# Reshaping a minibinder for peptide methionine sulfoxide reductase

The starting design is a 69-residue minibinder that lays two helices across the strands and loops of its target, peptide methionine sulfoxide reductase from Alphaproteobacteria. However plausible they look, all structures and binding effects here are computed, not measured.

Target sequence: MSAPNAFLNAFFAIPKGSSTGRAHGRRYIVSRTEFSDGKSQKLVARALDGRDYISLNLYLTKRGSLLHPCEMPAEKVTEFVLDLAPDT

Starting design: SLQEQFAYIVEALKDDVQSGEITQENFFEILLDLLNEYPTDENRQAIYDAVKQAGLDVDDFKIFIVKNQ

Predicted starting complex, target first:
């Protein structure tokens, strides 16, 4: 399923590499990594209090940007990305 | 479902390698990522089928796996 434009805008606003941000009253260390000449994107975020973990892949294909959460509901990763306020 | 989403991603990647949108190396890299996250016999076979359907050699993919683990 292709990710909507609002998600894509928020996702790519996250700095490549390691960064920090806030979502839902928690602070996260966030990592956005590119692979396969940019066609594969991975986002991992860990709450500093250890109480939350986010993991998803995003694949850029001709059919669309395909969101693939890693062992968690798509709603969880989508809400996180849409709500994340990067610190920088 | 997760299985339907997995199949859709694999089909999209197959189409992209066939069209030249991604390279064989890109295709194998992403397929290996998918296999590592969802290592069921069903998913492994679906990946092998996609490699074959893309006109590529499944043994080349298996070698790729060994070299990249």
């Amino acid at each position: 399923m292709s990710a909507p434009n609002a998600f894509l805008n928020a996702f790519f606003a996250i700095p490549k590499g390691s960064s920090t941000g806030r979502a839902h009253g928690r602070r996260y260390i966030v990592s956005r990594t590119e692979f396969s000449d940019g066609k594969s994107q991975k986002l991992v975020a860990r709450a500093l209090d250890g109480r939350d973990y986010i993991s998803l892949n995003l694949y850029l294909t001709k059919r669309g940007s395909l969101l693939h959460p890693c062992e968690m509901p798509a709603e969880k990763v989508t809400e996180f990305v849409l709500d994340l306020a990067p610190d920088t | 479902s997760l299985q339907e989403q997995f199949a859709y991603i694999v089909e999209a990647l197959k189409d992209d390698v066939q069209s030249g949108e991604i390279t064989q190396e890109n295709f194998f890299e992403i397929l290996l990522d998918l296999l590592n996250e969802y290592p069921t016999d069903e998913n492994r076979q679906a990946i092998y089928d996609a490699v074959k359907q893309a006109g590529l050699d499944v043994d080349d993919f298996k070698i790729f796996i060994v070299k990249n683990q």

The binder's first helix runs along the target from Tyr59 to His68. Its second helix meets target Ser36, Ser40, Lys42 and Tyr59, while the connecting loop reaches target Lys39. Each design below mutates the incumbent, the best binder so far, and is compared with it.

## Asn26Ser/Glu37Ser

What happens when two second-helix residues shrink to serine? The change is predicted to be very damaging. Asn26 hydrogen-bonds to target Asp37, and Glu37 forms a salt bridge with target Lys42. Serine may be too short for either job, though the variant cannot be placed reliably enough to tell.

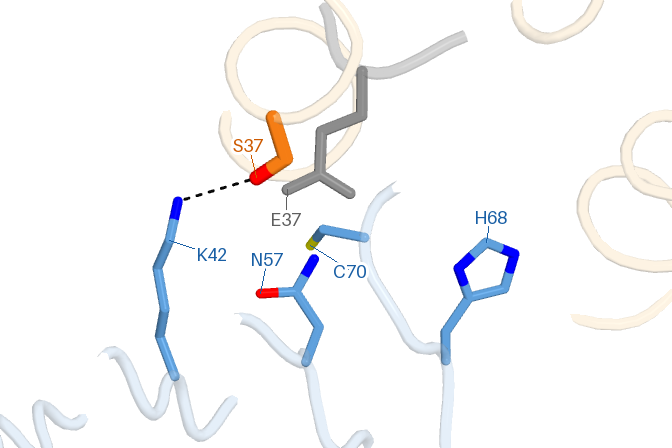
Glu37Ser, with the old side chain gray, the new one orange, and target Lys42, Asn57, His68 and Cys70 blue. Here and below, any dashes link polar atoms that lie close in one sampled model; the text follows the consensus of the predictions, so the two can differ.

## Tyr8Glu/Asn26Ser/Leu34Phe

Can the binder trade one aromatic ring for another, alongside Asn26Ser? This design is expected to be a weaker binder. Phe34 keeps leucine's contact with target Tyr59 and adds target His68. However, Glu8 loses tyrosine's contact with target Arg63, and Ser26 gives up the hydrogen bond to target Asp37. Those losses may outweigh the gains.

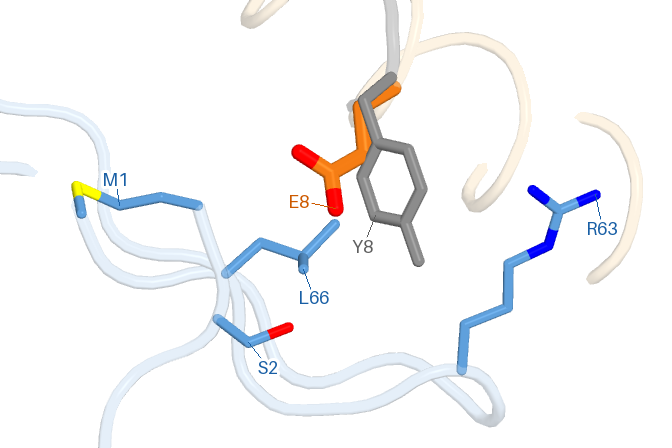
Tyr8Glu beside target Met1, Arg63 and Leu66.

## Tyr8Leu/Ile9Val

Will smaller hydrophobic residues do on the first helix? The pair is predicted to weaken binding. Tyr8 rests against target Arg63 and Leu66, whereas Leu8 only grazes target Met1 and Leu66. Val9 keeps target Tyr59 and Leu66 but lacks isoleucine's reach to target His68, suggesting an underfilled patch.

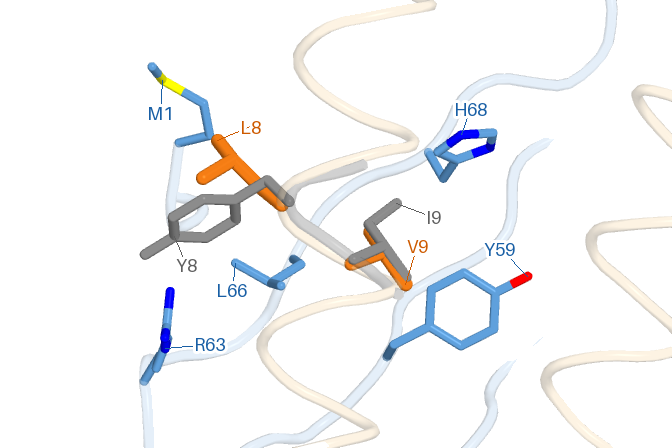
Tyr8Leu/Ile9Val among target Tyr59, Arg63, Leu66 and His68.

## Asp16Glu/Leu34Thr

How does a longer acid fare with a small, polar residue at 34? The predicted effect is severely deleterious, and no dependable complex emerges. Asp16 hydrogen-bonds to the backbone of target Lys62, a geometry that an extra methylene could upset. Threonine probably also covers target Tyr59 less well than Leu34 does.

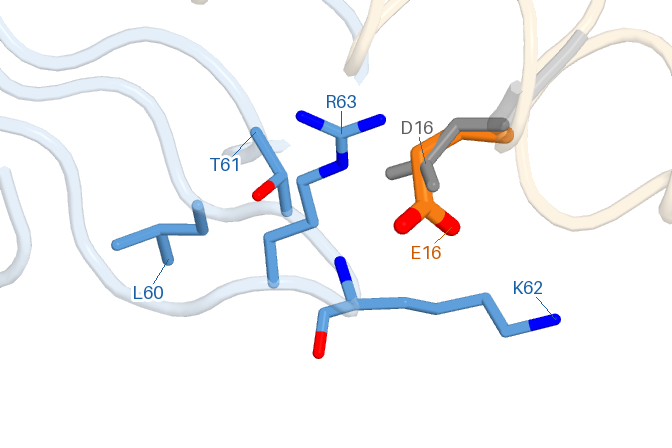
Asp16Glu overlaid on the earlier pose, near target Thr61 and Lys62.

## Ile9Glu/Ala12Asp/Asn26Lys

Does the interface accept three new charges? They are predicted to be very harmful, leaving the binder's placement uncertain. Ile9 sits among target Tyr59, Leu66 and His68, and Ala12 against target Thr61 and Arg63. Acids there would probably pay to shed their water, while Lys26 replaces an existing hydrogen-bond partner of target Asp37.

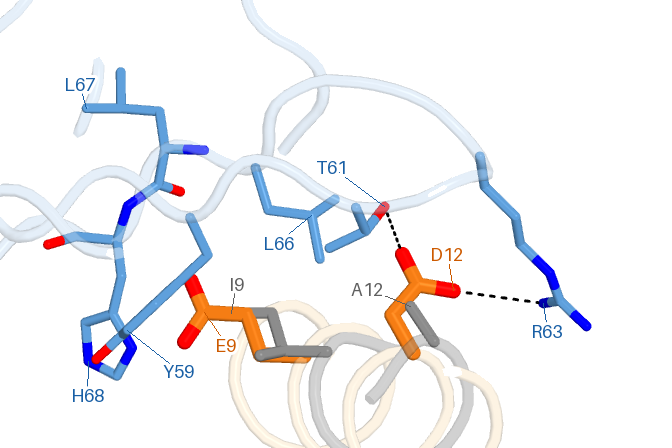
Ile9Glu/Ala12Asp with target Tyr59, Thr61, Arg63 and Leu66.

## Glu21Lys/Asn26Glu

What about reversing a loop charge and adding an acid nearby? Binding is predicted to weaken sharply. No trustworthy arrangement is found, but the old contacts suggest repulsion. Lys21 would face target Lys39, the salt-bridge partner of Glu21, and Glu26 would face target Asp37.

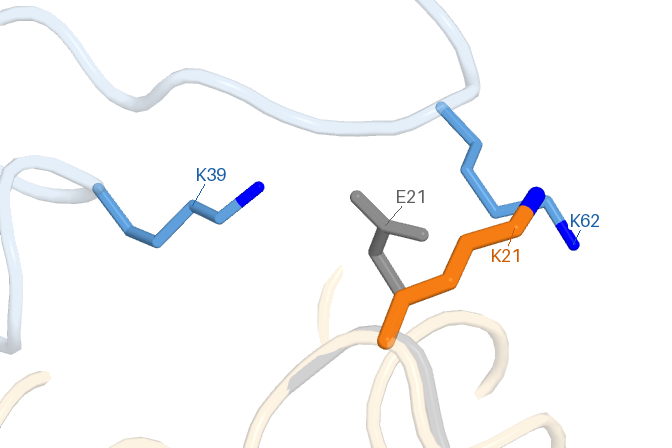
Glu21Lys overlaid on the earlier pose, near target Lys39 and Lys62.

## Tyr8Gly/Ile9Tyr/Asp15Glu

Can the tyrosine move along one position while Asp15 lengthens? The result is expected to be a much weaker binder, with no well-defined position on the target. Gly8 removes the ring lying against target Arg63 and Leu66 and may loosen the helix. Tyr9 could crowd isoleucine's site, and Glu15 alters the acid paired with target Arg63.

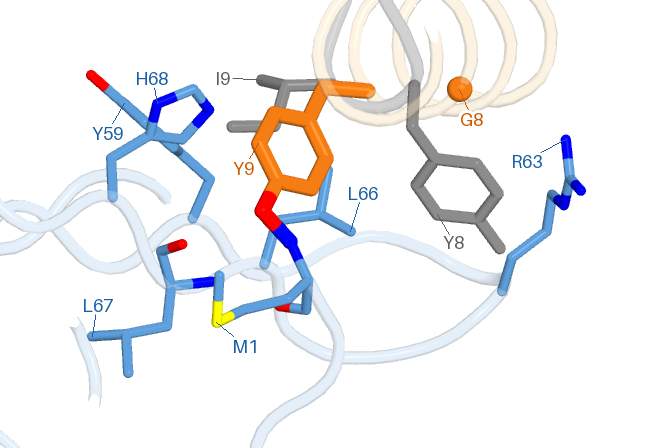
Tyr8Gly/Ile9Tyr with target Tyr59, Arg63, Leu66 and His68.

## Gln5Arg/Ile30Met/Asp33Thr

What do arginine on the first helix and methionine and threonine on the second bring? Together they are predicted to be highly advantageous, and this design becomes the incumbent.

Met30 keeps isoleucine's contacts with target Ser36, Ser40 and Tyr59 and also reaches target Lys39. Asp33 only skims target Ser40, whereas Thr33 hydrogen-bonds to target Tyr59. Arg5 retains glutamine's hydrogen bond to the backbone of target Leu67 but drops the one to target His68.

Elsewhere, binder Glu29 gains contact with target Phe35 and the backbone of target Ser36, although binder Tyr38 loses its hydrogen bond to target His68. A better-seated second helix is a reasonable explanation, but no single mutation can take the credit.

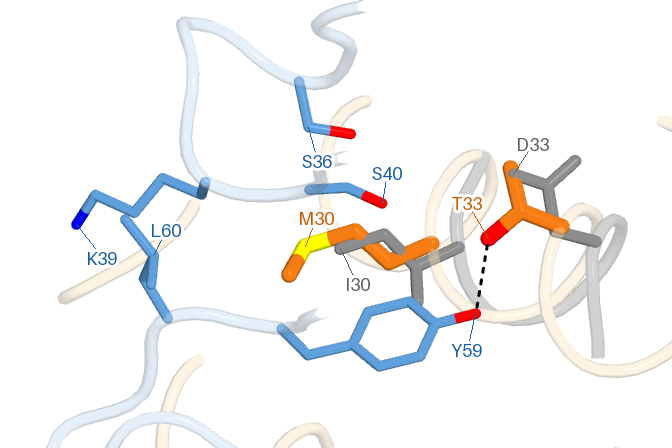
Ile30Met/Asp33Thr beside target Ser36, Lys39, Ser40 and Tyr59.

## Arg5Ile/Met30Asn/Glu37Thr

Can three long side chains be shortened? Doing so is predicted to be severely damaging, and the new contacts cannot be assigned. Ile5 has no side-chain donor for the backbone of target Leu67, and Thr37 has no charge for target Lys42. Asn30 probably lacks the nonpolar surface that methionine offers target Tyr59.

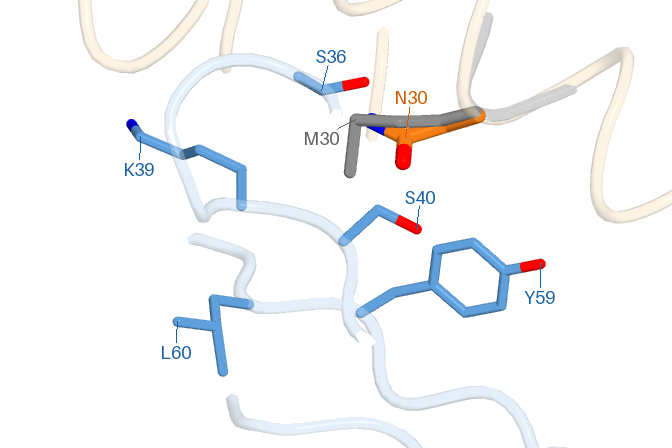
Met30Asn overlaid on the earlier pose, near target Ser36, Lys39 and Tyr59.

## Asp16Trp/Glu21Gly

What if the acids near target Lys62 become tryptophan and glycine? The swap is predicted to be highly deleterious, with no convincing binding mode. Trp16 cannot mimic aspartate as a hydrogen-bond acceptor for that lysine's backbone and may be too bulky. Gly21 cannot form the salt bridge to target Lys39.

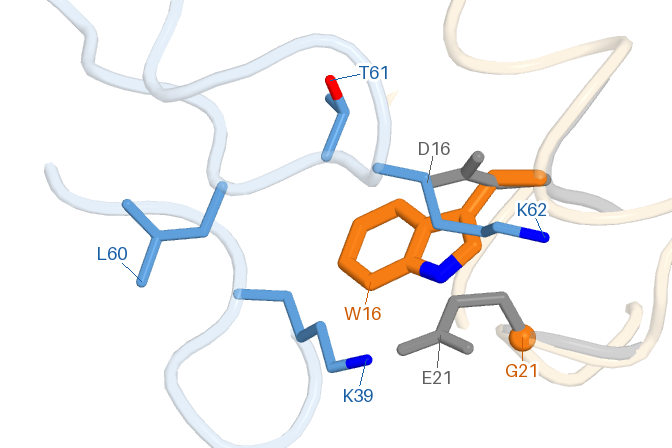
Asp16Trp/Glu21Gly overlaid on the earlier pose, near target Lys39, Thr61 and Lys62.

## Asp15Glu/Met30Leu

Do two conservative substitutions matter? These are predicted to weaken binding greatly. Glu15 still pairs with target Arg63, and Leu30 touches the same residues as methionine. The losses appear nearby, where binder Asn26 slips from target Ser36, and binder Glu29 from target Phe35 and the Ser36 backbone. The helix may shift, but the contacts hardly explain so large an effect.

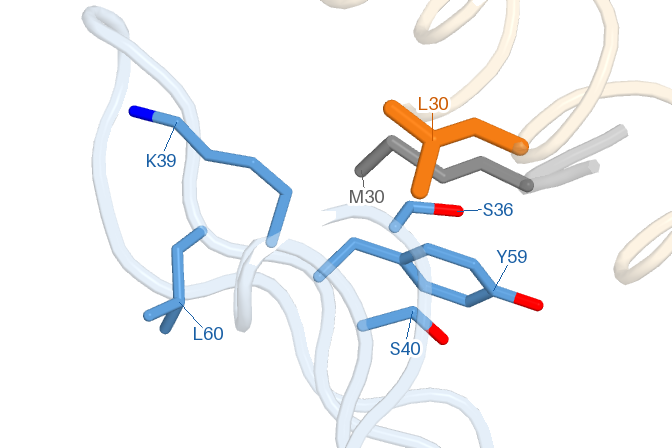
Met30Leu beside target Ser36, Lys39, Ser40 and Tyr59.

## Arg5Gln/Tyr8Leu

How does restoring Gln5 combine with leucine at 8? The combination is predicted to be harmful. Gln5 keeps the backbone hydrogen bond to target Leu67, adds another to target Met1 and touches target His68. Leu8 retains target Leu66 but again loses target Arg63, which points to the missing ring without isolating it.

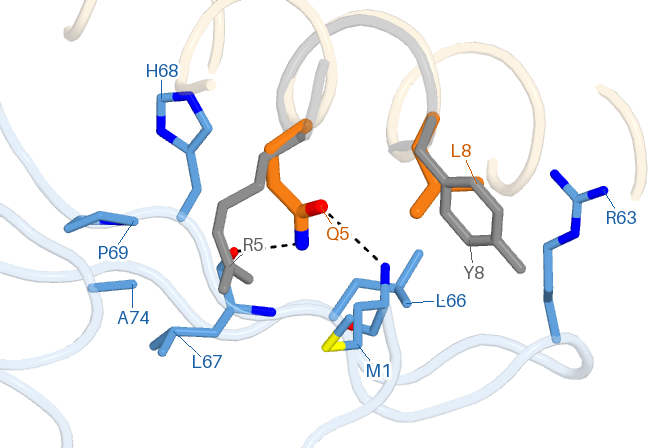
Arg5Gln/Tyr8Leu with target Met1, Arg63, Leu66, Leu67 and His68.

## Tyr8Trp/Ile9Met/Glu21Asp

What comes of a larger ring, an unbranched neighbor and a shorter loop acid? This is expected to be a far weaker binder. Trp8 adds target Met1 and Gly64, Met9 exchanges target His68 for Thr61, and Asp21 keeps the salt bridge to target Lys39. Meanwhile, binder Thr33 and the Leu34 backbone lose their hydrogen bonds to target Tyr59, so changes on one helix may unsettle the other.

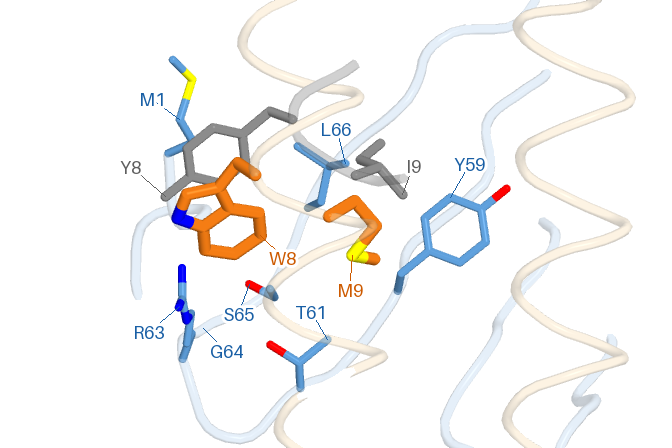
Tyr8Trp/Ile9Met among target Met1, Tyr59, Thr61, Arg63 and Leu66.

## Glu21Leu/Asn26Ile

Can hydrophobic residues replace these polar ones? They are predicted to be very damaging, and the binder docks differently. Leu21 leaves target Lys39 and Lys62 for target Tyr53, its backbone hydrogen-bonding to target Lys42. Ile26 leaves target Ser36 and Asp37 for the target's own Thr33. The original polar pairs may help set the orientation.

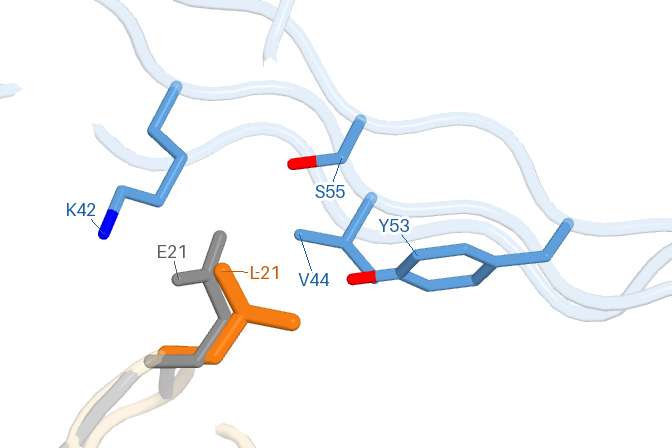
Glu21Leu, with the old binder overlaid on the new pose, near target Lys42, Val44 and Tyr53.

## Glu11Asp/Met30Val/Glu37Ile

Do β-branched residues suit the second helix, alongside a shorter acid at 11? The predicted outcome is strongly deleterious, and the complex is unresolved. Glu11 only brushes target Arg63, so the other mutations seem likelier causes. Val30 lacks methionine's reach toward target Lys39, and Ile37 cannot form the salt bridge with target Lys42.

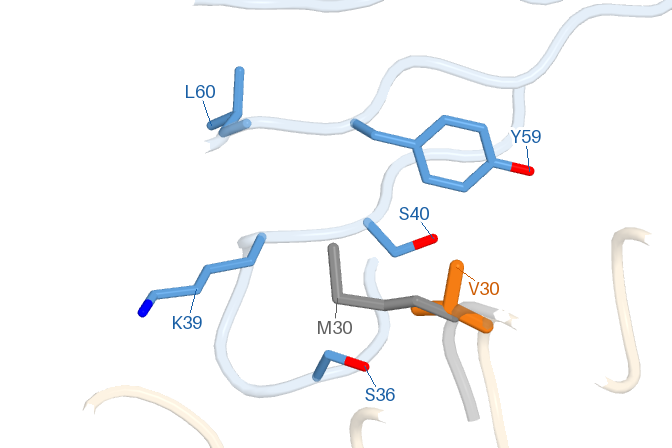
Met30Val with target Ser36, Lys39, Ser40 and Tyr59.

## Glu11Asp/Leu13Arg/Thr33Gly

What if Asp11 comes with arginine and glycine instead? Binding is predicted to weaken drastically, with no reliable placement. Gly33 has no hydroxyl to offer target Tyr59. Leu13 makes only glancing contact with target Thr61, so arginine there might disturb the binder's own fold.

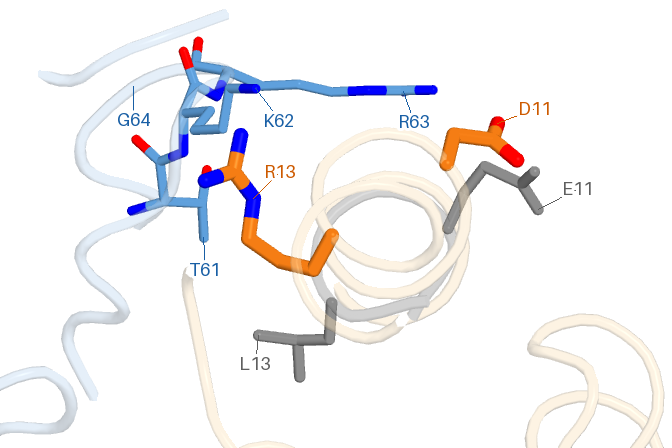
Glu11Asp/Leu13Arg overlaid on the earlier pose, near target Thr61, Lys62 and Arg63.

## Glu29Ile/Met30Leu/Glu37Leu

How does a more hydrophobic second helix perform? It is predicted to be very harmful, and where the binder sits is unclear. Ile29 cannot reproduce glutamate's hydrogen bonds to target Ser36, nor Leu37 the salt bridge to target Lys42, while Leu30 reshapes the contact with target Tyr59. This edge seems to need polar partners.

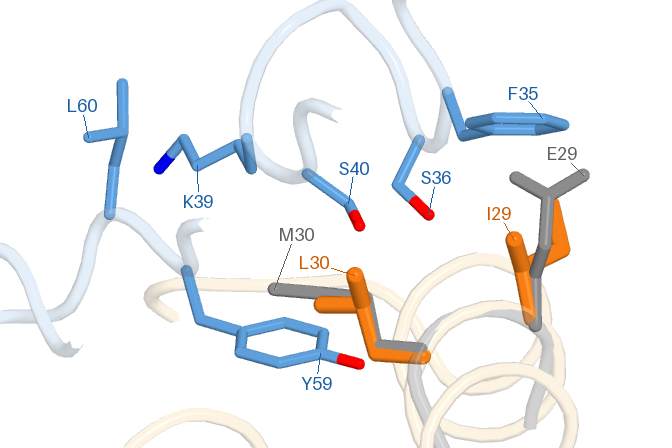
Glu29Ile/Met30Leu overlaid on the earlier pose, near target Phe35, Ser36 and Tyr59.

## Leu2Glu/Tyr38Arg

What do charges near the N-terminus and just past the second helix do? They are predicted to be beneficial, and both carry forward into a new incumbent.

Leu2 leans on target Pro69, whereas Glu2 hydrogen-bonds to target His68. Arg38 gives up tyrosine's contact with that histidine and only grazes target Glu71. Binder Arg5 now settles against target His68 and Pro69, and binder Glu37 gains a hydrogen bond to target Asn57. The benefit may come from this wider rearrangement, to which either mutation could contribute.

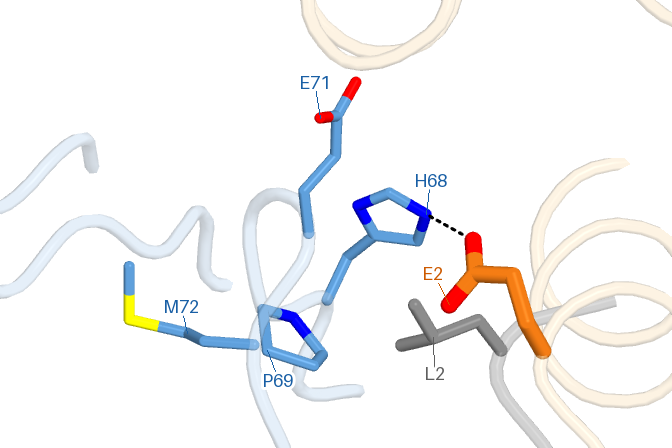
Leu2Glu beside target His68, Pro69 and Glu71.

## Asp15Glu/Met30Trp/Glu37Pro

Can the second helix take tryptophan and proline while Asp15 lengthens? The set is predicted to be highly damaging. Glu15 keeps its salt bridge, and Trp30 retains methionine's partners while adding a hydrogen bond to target Ser36. Pro37, however, trades target Lys42, Asn57, His68 and Cys70 for Glu71 and may distort the helix. Binder Asn26 also loses its hydrogen bond to target Asp37.

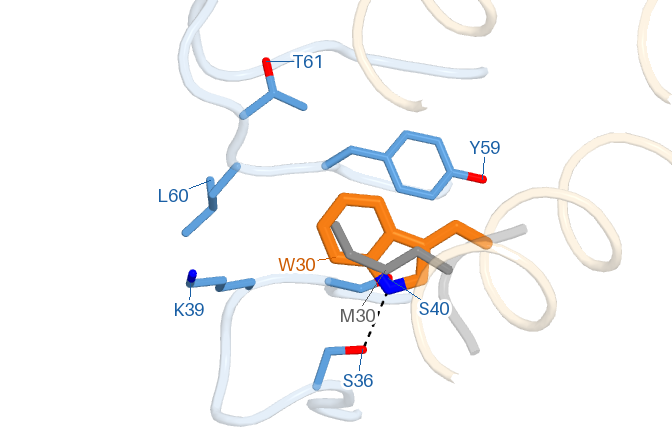
Met30Trp beside target Ser36, Lys39, Ser40 and Tyr59.

## What this target wants

The best design is Leu2Glu/Gln5Arg/Ile30Met/Asp33Thr/Tyr38Arg, which is expected to be a much stronger binder than the starting design and has a confidently modelled interface.

Final design: SEQERFAYIVEALKDDVQSGEITQENFFEMLLTLLNERPTDENRQAIYDAVKQAGLDVDDFKIFIVKNQ

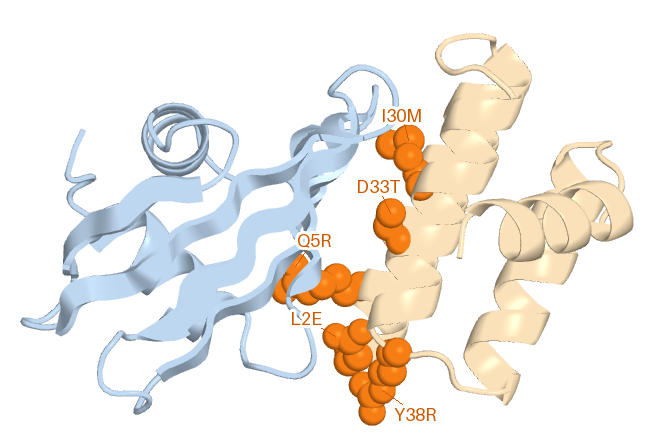
The final complex, with the target pale blue, the binder pale orange and the mutated side chains as orange spheres.

The predictions favor a closely fitted nonpolar center. Binder Tyr8, Ile9, Ala12, Met30 and Leu34 cover the patch around target Tyr59, Thr61 and Leu66, and binder Thr33 supplies a hydrogen bond to that tyrosine.

Around it, they favor matched polar partners. Binder acids at 15, 21 and 37 pair with target Arg63, Lys39 and Lys42, respectively. Binder Asp16, Asn26 and Glu29 hydrogen-bond to target Lys62, Asp37 and Ser36, while binder Glu2 and Arg5 engage the stretch around target His68.

Because mutations always come in groups, the cautions for individual positions are inferences. The predictions disfavor charges in the center, removal or reversal of the paired acids, and glycine or proline in the helices. Even similar side chains deserve care, since every design that replaces Tyr8, Ile9 or Met30 is expected to bind more weakly.